The target is a DUF86 domain-containing protein from Sphingomonadaceae, or possibly one domain of it.

Target sequence: MGRPLTDLDLRLAAELDHARDMLVMMGDELSTDFAVVSRHGLSLQAIDIVGQMLGHIANVVRSEDRPHAVEQIGMCDLKAKLSRAA

Starting nanobody, numbered sequentially along the chain: QVQLQESGGGLVQAGGSLRVSCAASGRDVGDLVVAWFRQAPGKEREFLAAMFVLGFKVYGDSVRGRFTISRDYAKNSVDLQLDGLRPEDTAVYYCAADDASTPKIFGGLNDYWGQGTQVTVSS

The two are predicted to dock like this:
Amino acid sequence: MGRPLTDLDLRLAAELDHARDMLVMMGDELSTDFAVVSRHGLSLQAIDIVGQMLGHIANVVRSEDRPHAVEQIGMCDLKAKLSRAA
Amino acid sequence: QVQLQESGGGLVQAGGSLRVSCAASGRDVGDLVVAWFRQAPGKEREFLAAMFVLGFKVYGDSVRGRFTISRDYAKNSVDLQLDGLRPEDTAVYYCAADDASTPKIFGGLNDYWGQGTQVTVSS
């Protein structure tokens, strides 16, 4: 049993998805540059991590059953933080 | 918990090809950063390639242009296609995977490791 989605909920989720898409584009470009890979590989991985977080948060925001959406998150740290009782 | 199992190693002639696979259990490969390394006896472990969750790929300089990393969702694996093999590519090939929460793929502190598969290239 879920709650009604608001128009604001949908706009928030769309902006999070947009930010994720920008990180995907950044990662695609930077990962082809050998100097970036060799000197900044951990930063490339951080881009990947943040993009995943944004996508998961967007999915929760757009869900009519947010506790269920949180349970579907594969990133353990994020799931734990979002599972705190309100 | 994630377990990783490499397969596809073997003996091949110089100039030949092999495909090594890193099958994951316990987690969808689409949710893992997976990297391939190799280690020859008496040498340091060498980074070869990584597949990130968002889909971008990185390659070590020594193998760029010869090796290709890909995800196979049907097998739940990350595969490394090894082309143009030379005797100096002889090594045990390892896969490793990281939880996407902490950037550590290149630091040798990867969360999960396979047992390795031997690749031997004869002249």

All structures and effects on binding here are computational predictions, not measurements.

Q: Would the binder's L54A variant be a stronger or a weaker candidate than the starting design?

A: Far weaker, by prediction. Leu54, in CDR2, rests against the target's Val24, Asp48 and Gly51, and its backbone hydrogen-bonds to Asp48. With alanine, the model finds no reliable placement for the binder. Alanine has the same backbone groups, so the likely loss is leucine's nonpolar bulk against the helical surface. Leu54 stays.

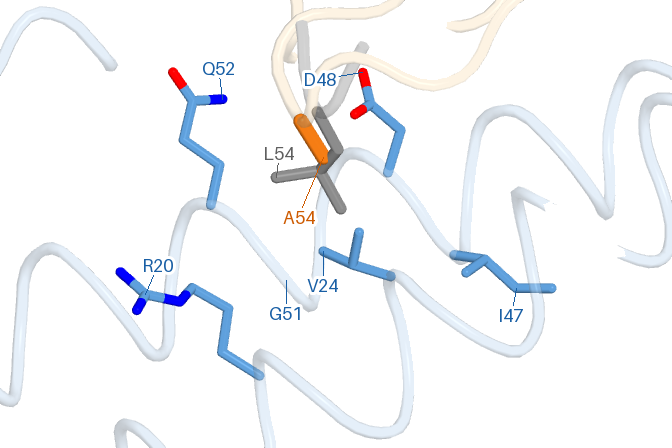
Close-up of L54A, with the old side chain gray, the new one orange, and target residues including Val24, Asp48 and Gly51 blue. Each close-up shows one of several predicted models, with close polar atoms joined by dashes; only those that persist from model to model count as bonds in the text.

Q: Does F106L raise binding?

A: It doesn't; predicted binding is about flat. Phe106, in CDR3, lies against the target's Gly41, and leucine does the same. A glycine offers little to grip, so either nonpolar side chain may be enough to cover it. The starting design remains the current lead.

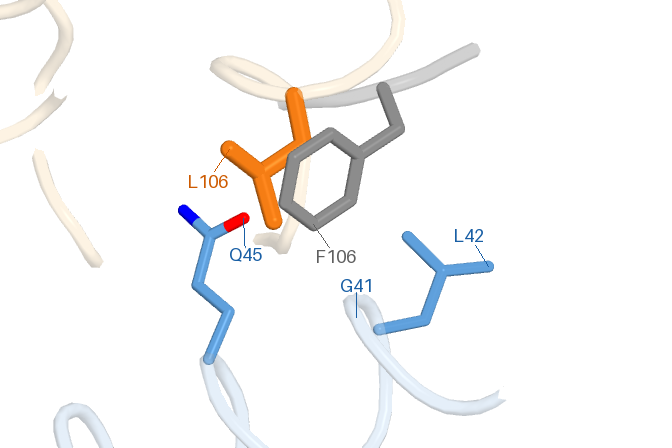
Close-up of F106L with the target's Gly41, Leu42 and Gln45.

Q: Should F56Y/D98L/T102V bind worse than the current lead?

A: Yes, it is predicted to bind worse. In CDR2, Phe56 covers the target's Gly27, Asp28, Ser31, Leu44 and Asp48. Tyrosine keeps these, reaches Ile47 and hydrogen-bonds to the backbone of Leu44 and Asp48. In CDR3, Leu98 grazes the target's Gln45 where aspartate had no lasting contact, and Val102 turns threonine's faint touch on Gln45 into a backbone hydrogen bond. The added contacts don't explain the decline, and no single edit can be blamed. All three are dropped.

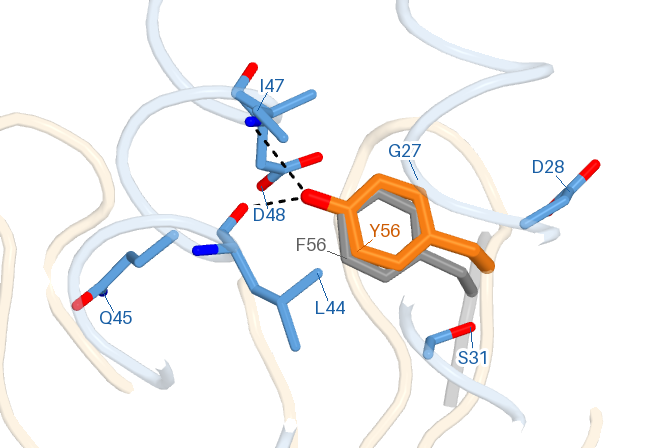
Close-up of F56Y with target residues including Gly27, Asp28, Leu44 and Asp48.

Q: Would V53I make a stronger or a weaker candidate?

A: A weaker one, the prediction suggests. Val53, in CDR2, hydrogen-bonds through its backbone to the target's Asp48 and leans on Gln52. Isoleucine does both, so the contacts leave the result unexplained. Perhaps there is little room for an extra carbon. Valine stays.

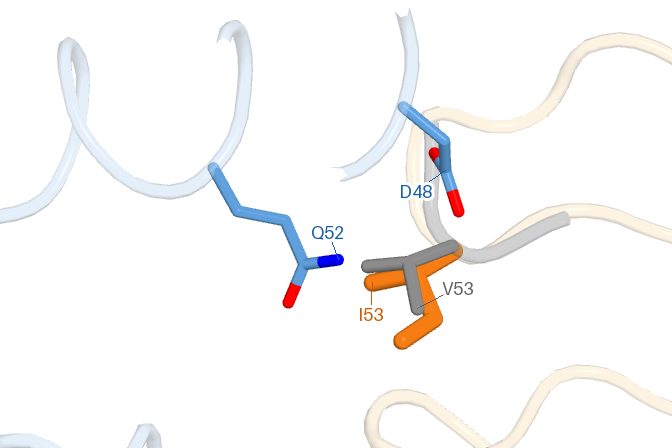
Close-up of V53I with the target's Asp48 and Gln52.

Q: Does P103V raise binding?

A: No; modelled binding hardly moves. Pro103, in CDR3, nestles against the target's Leu42, Gln45 and Ile49, whereas valine only brushes Ile49. Losing that much contact at no clear cost suggests that proline's fit is dispensable in this design. With nothing gained, the edit is set aside.

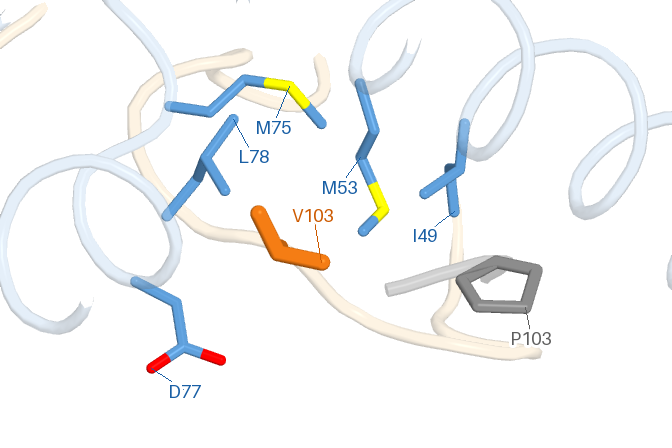
Close-up of P103V, with the old binder overlaid on the new pose and target residues including Ile49, Met75 and Leu78.

Q: Should F56I bind worse than the current lead?

A: No, it is expected to bind better. Isoleucine trades the ring's broad footprint for a smaller one centred on the target's Val24 and Gly27. Its CDR2 neighbours gain contacts: Phe52 reaches the target's Leu44, and Leu54 reaches Arg20. The benefit may come from how the whole loop settles against the helices. F56I becomes the current lead.

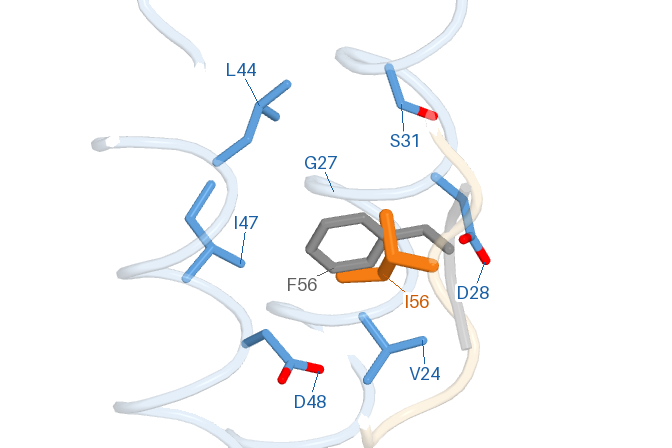
Close-up of F56I with target residues including Val24, Gly27, Leu44 and Asp48.

Q: Would adding I105F give a stronger or a weaker candidate?

A: Neither; the two look equivalent in the model. Ile105, in CDR3, touches the target's Gln45 and makes a backbone hydrogen bond to it. Phenylalanine gives that up to lie across Val37, Gly41 and Leu42, while the binder's Ile56 picks up contact with Asp48. Nonpolar contact gained may simply offset polar contact lost. The edit is not kept.

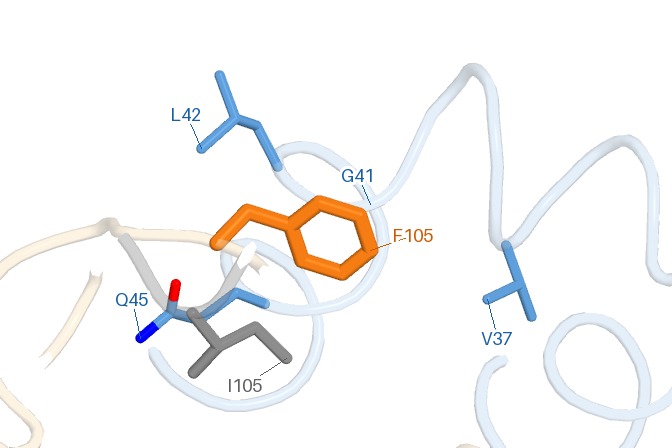
Close-up of I105F with the target's Val37, Gly41, Leu42 and Gln45.

Q: Does F106L raise binding when the binder carries Ile56?

A: It does, according to the prediction. Both side chains again sit against the target's Gly41, so the contacts don't reveal why. The same edit was neutral in the starting design, which suggests that its value depends on how the rest of the binder sits. Leu106 joins Ile56 in the current lead.

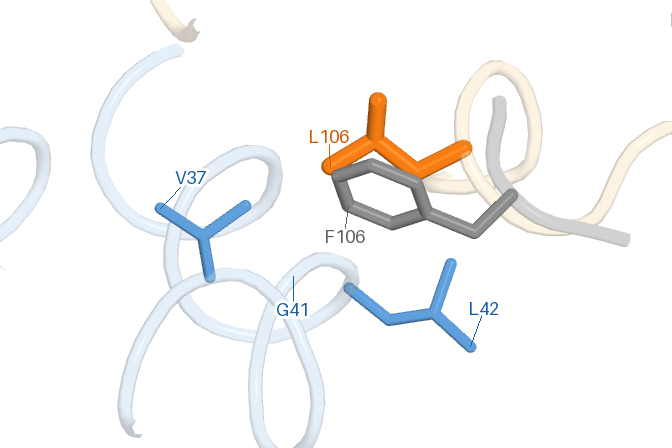
Close-up of F106L with the target's Val37, Gly41 and Leu42.

Q: Should I56W/A100N/I105L bind worse than the current lead?

A: No, the model expects it to bind better. Ile56 touches the target's Val24, Gly27 and Asp48. Tryptophan spreads over Gly27, Asp28, Leu44, Ile47 and Asp48 and hydrogen-bonds to the backbone of Val24, a good use of a broad ring with one hydrogen-bond donor.

In CDR3, Ala100 only skims the target's Gln45, Ile49, Gln52 and Met75. Asparagine, whose amide can both donate and accept, hydrogen-bonds to Gln45, Asp48 and Gln52 and rests on Ile49. Leu105 keeps the backbone bond to Gln45 but loses isoleucine's snug contact with it.

Elsewhere, the binder's Asp31, in CDR1, gains hydrogen bonds to the target's Gln52 and His56. The binder's Phe52 and Leu54 let go of Leu44 and Gln52 respectively, and its Lys57 loses a backbone bond to Ser31. The wider polar network plausibly outweighs these losses, though this step cannot divide the credit. All three edits enter the current lead.

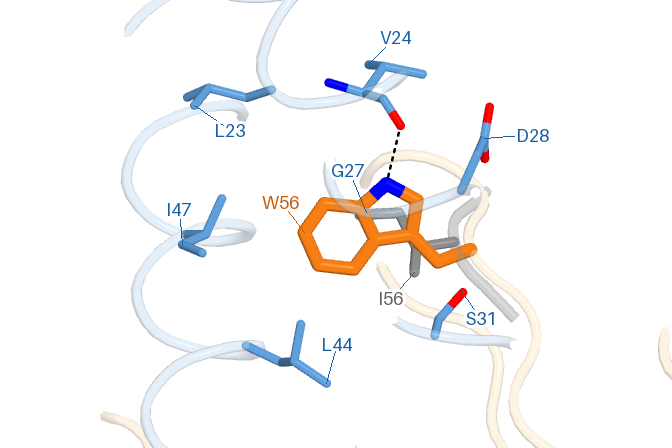
Close-up of I56W with target residues including Val24, Gly27, Asp28, Leu44 and Ile47.

Q: Would the S101G variant be a stronger or a weaker candidate?

A: Much weaker, in the model. Ser101, in CDR3, just grazes the target's Ile49, and glycine grazes Asp77 instead. The binder's Trp56 gains contact with Val24, but Asp31 loses its hydrogen bonds to Gln52 and His56. Glycine's flexibility may loosen CDR3 enough to disturb the neighbouring CDR1. Serine stays.

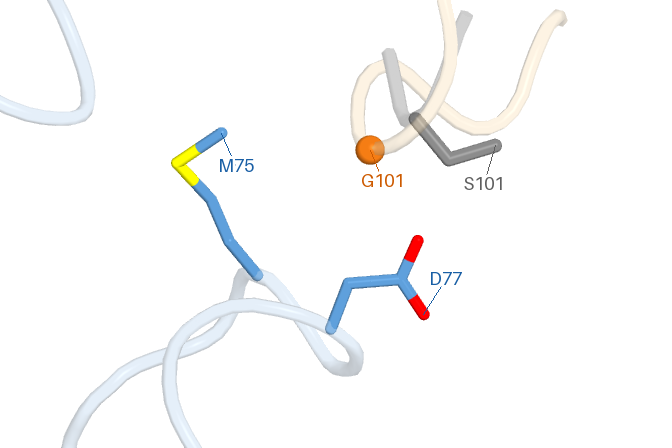
Close-up of S101G with the target's Met75 and Asp77.

Q: Does D99G raise binding?

A: It doesn't; it sharply lowers predicted binding. Neither aspartate nor glycine at this CDR3 position holds any lasting contact with the target. Yet the binder's Asp31 again loses its bonds to Gln52 and His56, even as Phe52 and Trp56 gain contact with the target's Leu44 and Val24. Asp99 probably helps shape the loop from within, and it is retained.

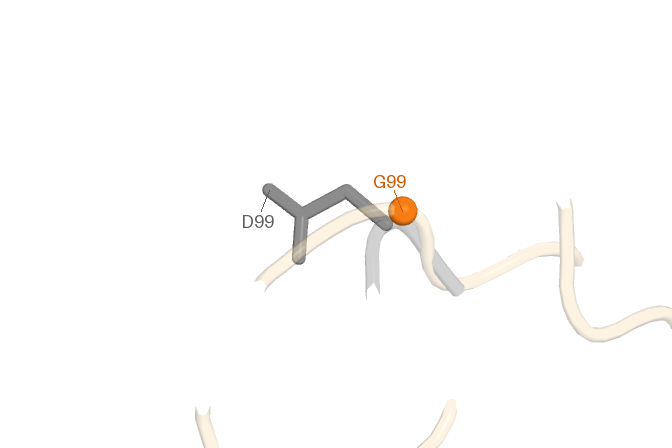
Close-up of D99G, with no target residue near enough to be drawn.

Q: Should K104Y bind worse than the current lead?

A: Yes, far worse by prediction. Lys104, in CDR3, hydrogen-bonds through its backbone to the target's Gln45, which tyrosine scarcely reaches. The binder's Asp31 loses its backbone bond to Gln52 and its bond to His56, and Leu54 leaves Arg20, although Trp56 gains contact with Val24. Since a backbone bond is lost, the bulky ring may be displacing the loop. Lysine stays.

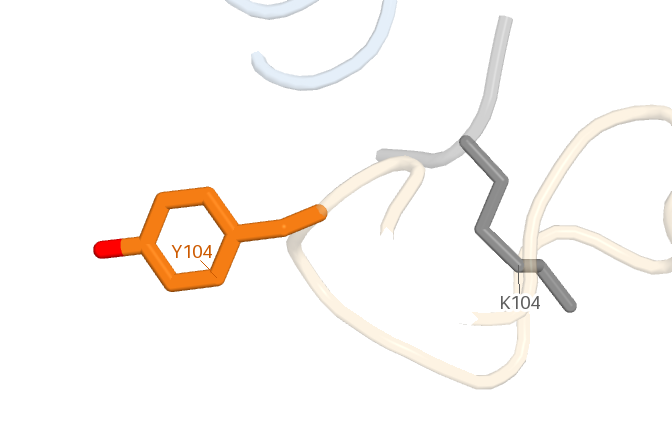
Close-up of K104Y, with the old binder overlaid on the new pose and no target residue close enough to show.

Q: Would D98Q make a stronger or a weaker candidate?

A: A far weaker one, the modelling suggests. In the current lead, Asp98 of CDR3 hydrogen-bonds to the target's Gln45, and glutamine does too, so the local contact gives no explanation. Once more the binder's Trp56 gains contact with Val24 while Asp31 loses its bonds to Gln52 and His56. Aspartate's charge or shortness may help hold the loops in place, which would also fit the decline in the step containing D98L. The edit is dropped.

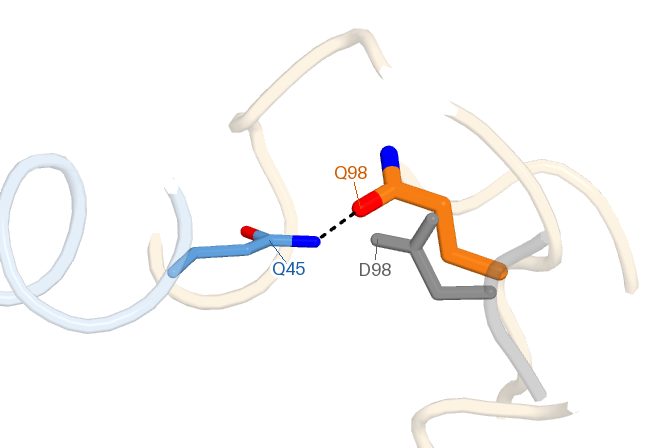
Close-up of D98Q with the target's Gln45.

Q: Does N100V raise binding?

A: No, computed binding falls steeply. Valine's side chain cannot make asparagine's hydrogen bonds to the target's Gln45, Asp48 and Gln52, and it leaves Ile49 to lie against Gln52 and Met75. The binder's Asp31 loses its bonds to Gln52 and His56 as well. Extra contacts from the binder's Phe52, Leu54 and Trp56 do not compensate. This edit tests position 100 alone, and supports the idea that this polar patch wants a polar partner. Asn100 stays.

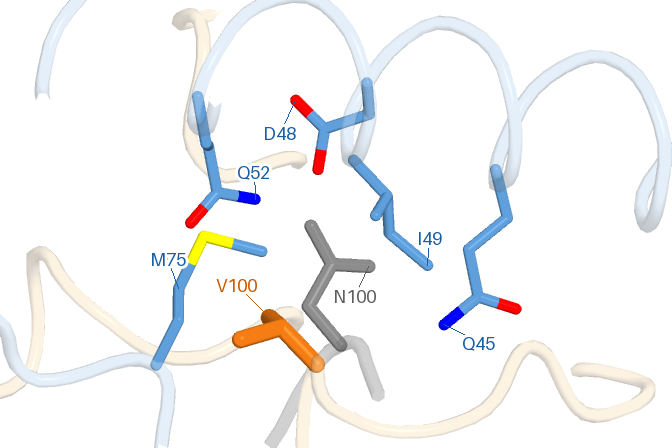
Close-up of N100V with the target's Gln45, Asp48, Ile49, Gln52 and Met75.

Q: Should V34M bind worse than the current lead?

A: No, it is predicted to bind about the same. Position 34, in CDR1, stays clear of the target with either side chain. The binder's Trp56 exchanges contact with Leu44 for contact with Val24, and the hydrogen bonds survive. One nonpolar residue seems to serve as well as the other, so the current lead stands.

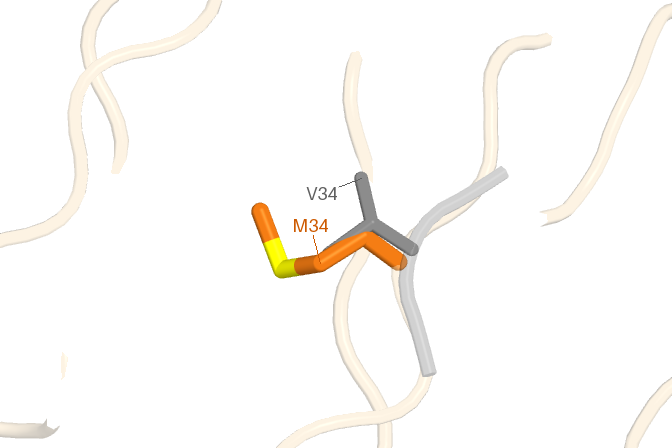
Close-up of V34M, with no target residue within drawing range.

Q: Would the V53R variant be a stronger or a weaker candidate?

A: Far weaker, the prediction says. Arginine keeps valine's backbone bond to the target's Asp48 and its contact with Gln52, and adds a salt bridge to Asp48. But the binder's Asn100 loses its bonds to Gln45 and Asp48. CDR1 also rearranges: Gly30 takes over from Asp31 in making a backbone bond to Gln52, and Asp31 engages the target's Gly74 and Met75. Arginine probably crowds Asn100 away from its partners. Together with V53I, this suggests limited room at position 53, and valine stays.

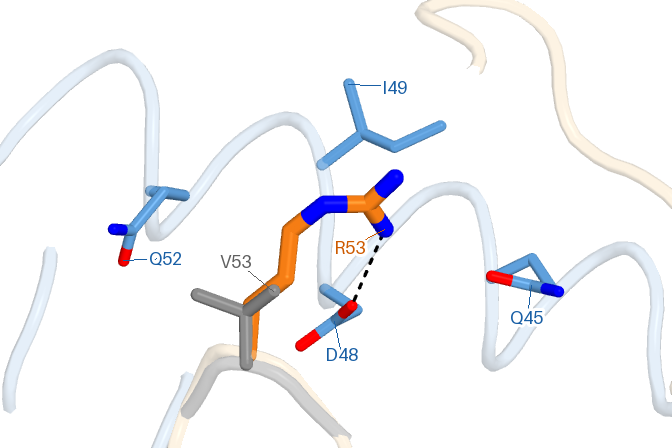
Close-up of V53R with the target's Gln45, Asp48, Ile49 and Gln52.

The best design overall carries F56W/A100N/I105L/F106L relative to the start. It is predicted to bind far better than the starting design, with a confidently modelled interface.

Final sequence: QVQLQESGGGLVQAGGSLRVSCAASGRDVGDLVVAWFRQAPGKEREFLAAMFVLGWKVYGDSVRGRFTISRDYAKNSVDLQLDGLRPEDTAVYYCAADDNSTPKLLGGLNDYWGQGTQVTVSS

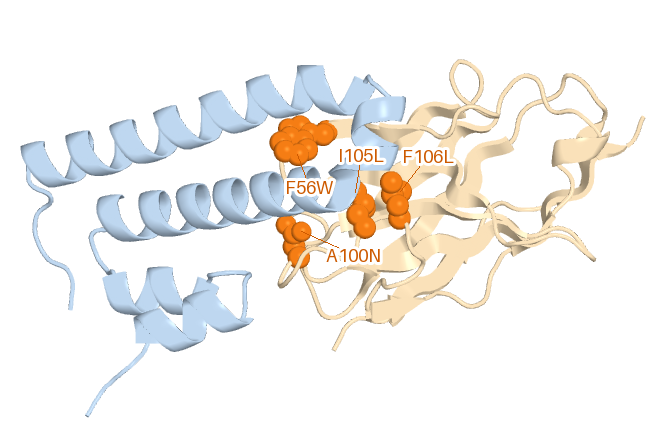
The whole final complex, with the target pale blue, the binder pale orange, and side chains that differ from the start as orange spheres.

Q: What does this target want from a binder?

A: The predictions favor nonpolar cover from CDR2 beside a hydrogen-bond network from CDR3 and CDR1. In CDR2, they favor leucine's bulk at 54, against the target's Arg20, Leu23, Val24, Asp48 and Gly51, and a compact valine at 53, with both backbones bonded to Asp48. Position 56 suits a hydrophobic side chain near the target's Gly27: isoleucine improves on phenylalanine, and tryptophan appears in the best design, though it is never tested alone.

The target's Gln45, Asp48 and Gln52 form the polar centre. There the predictions favor the binder's Asn100, supported by Asp98 and the backbones of residues 104 and 105 at Gln45. The binder's Asp31 extends the network to Gln52 and His56, and loses some or all of those bonds in every weaker variant of the final design. Leucine is favored at 106, depending on context, while positions 34, 103 and 105 tolerate the substitutions tried.

The predictions argue against shrinking Leu54, enlarging Val53, putting a nonpolar residue at 100, glutamine at 98 or tyrosine at 104, and introducing glycine at 99 or 101. Residues with little or no target contact can still matter, and even a new salt bridge may be a poor trade if it breaks the existing network.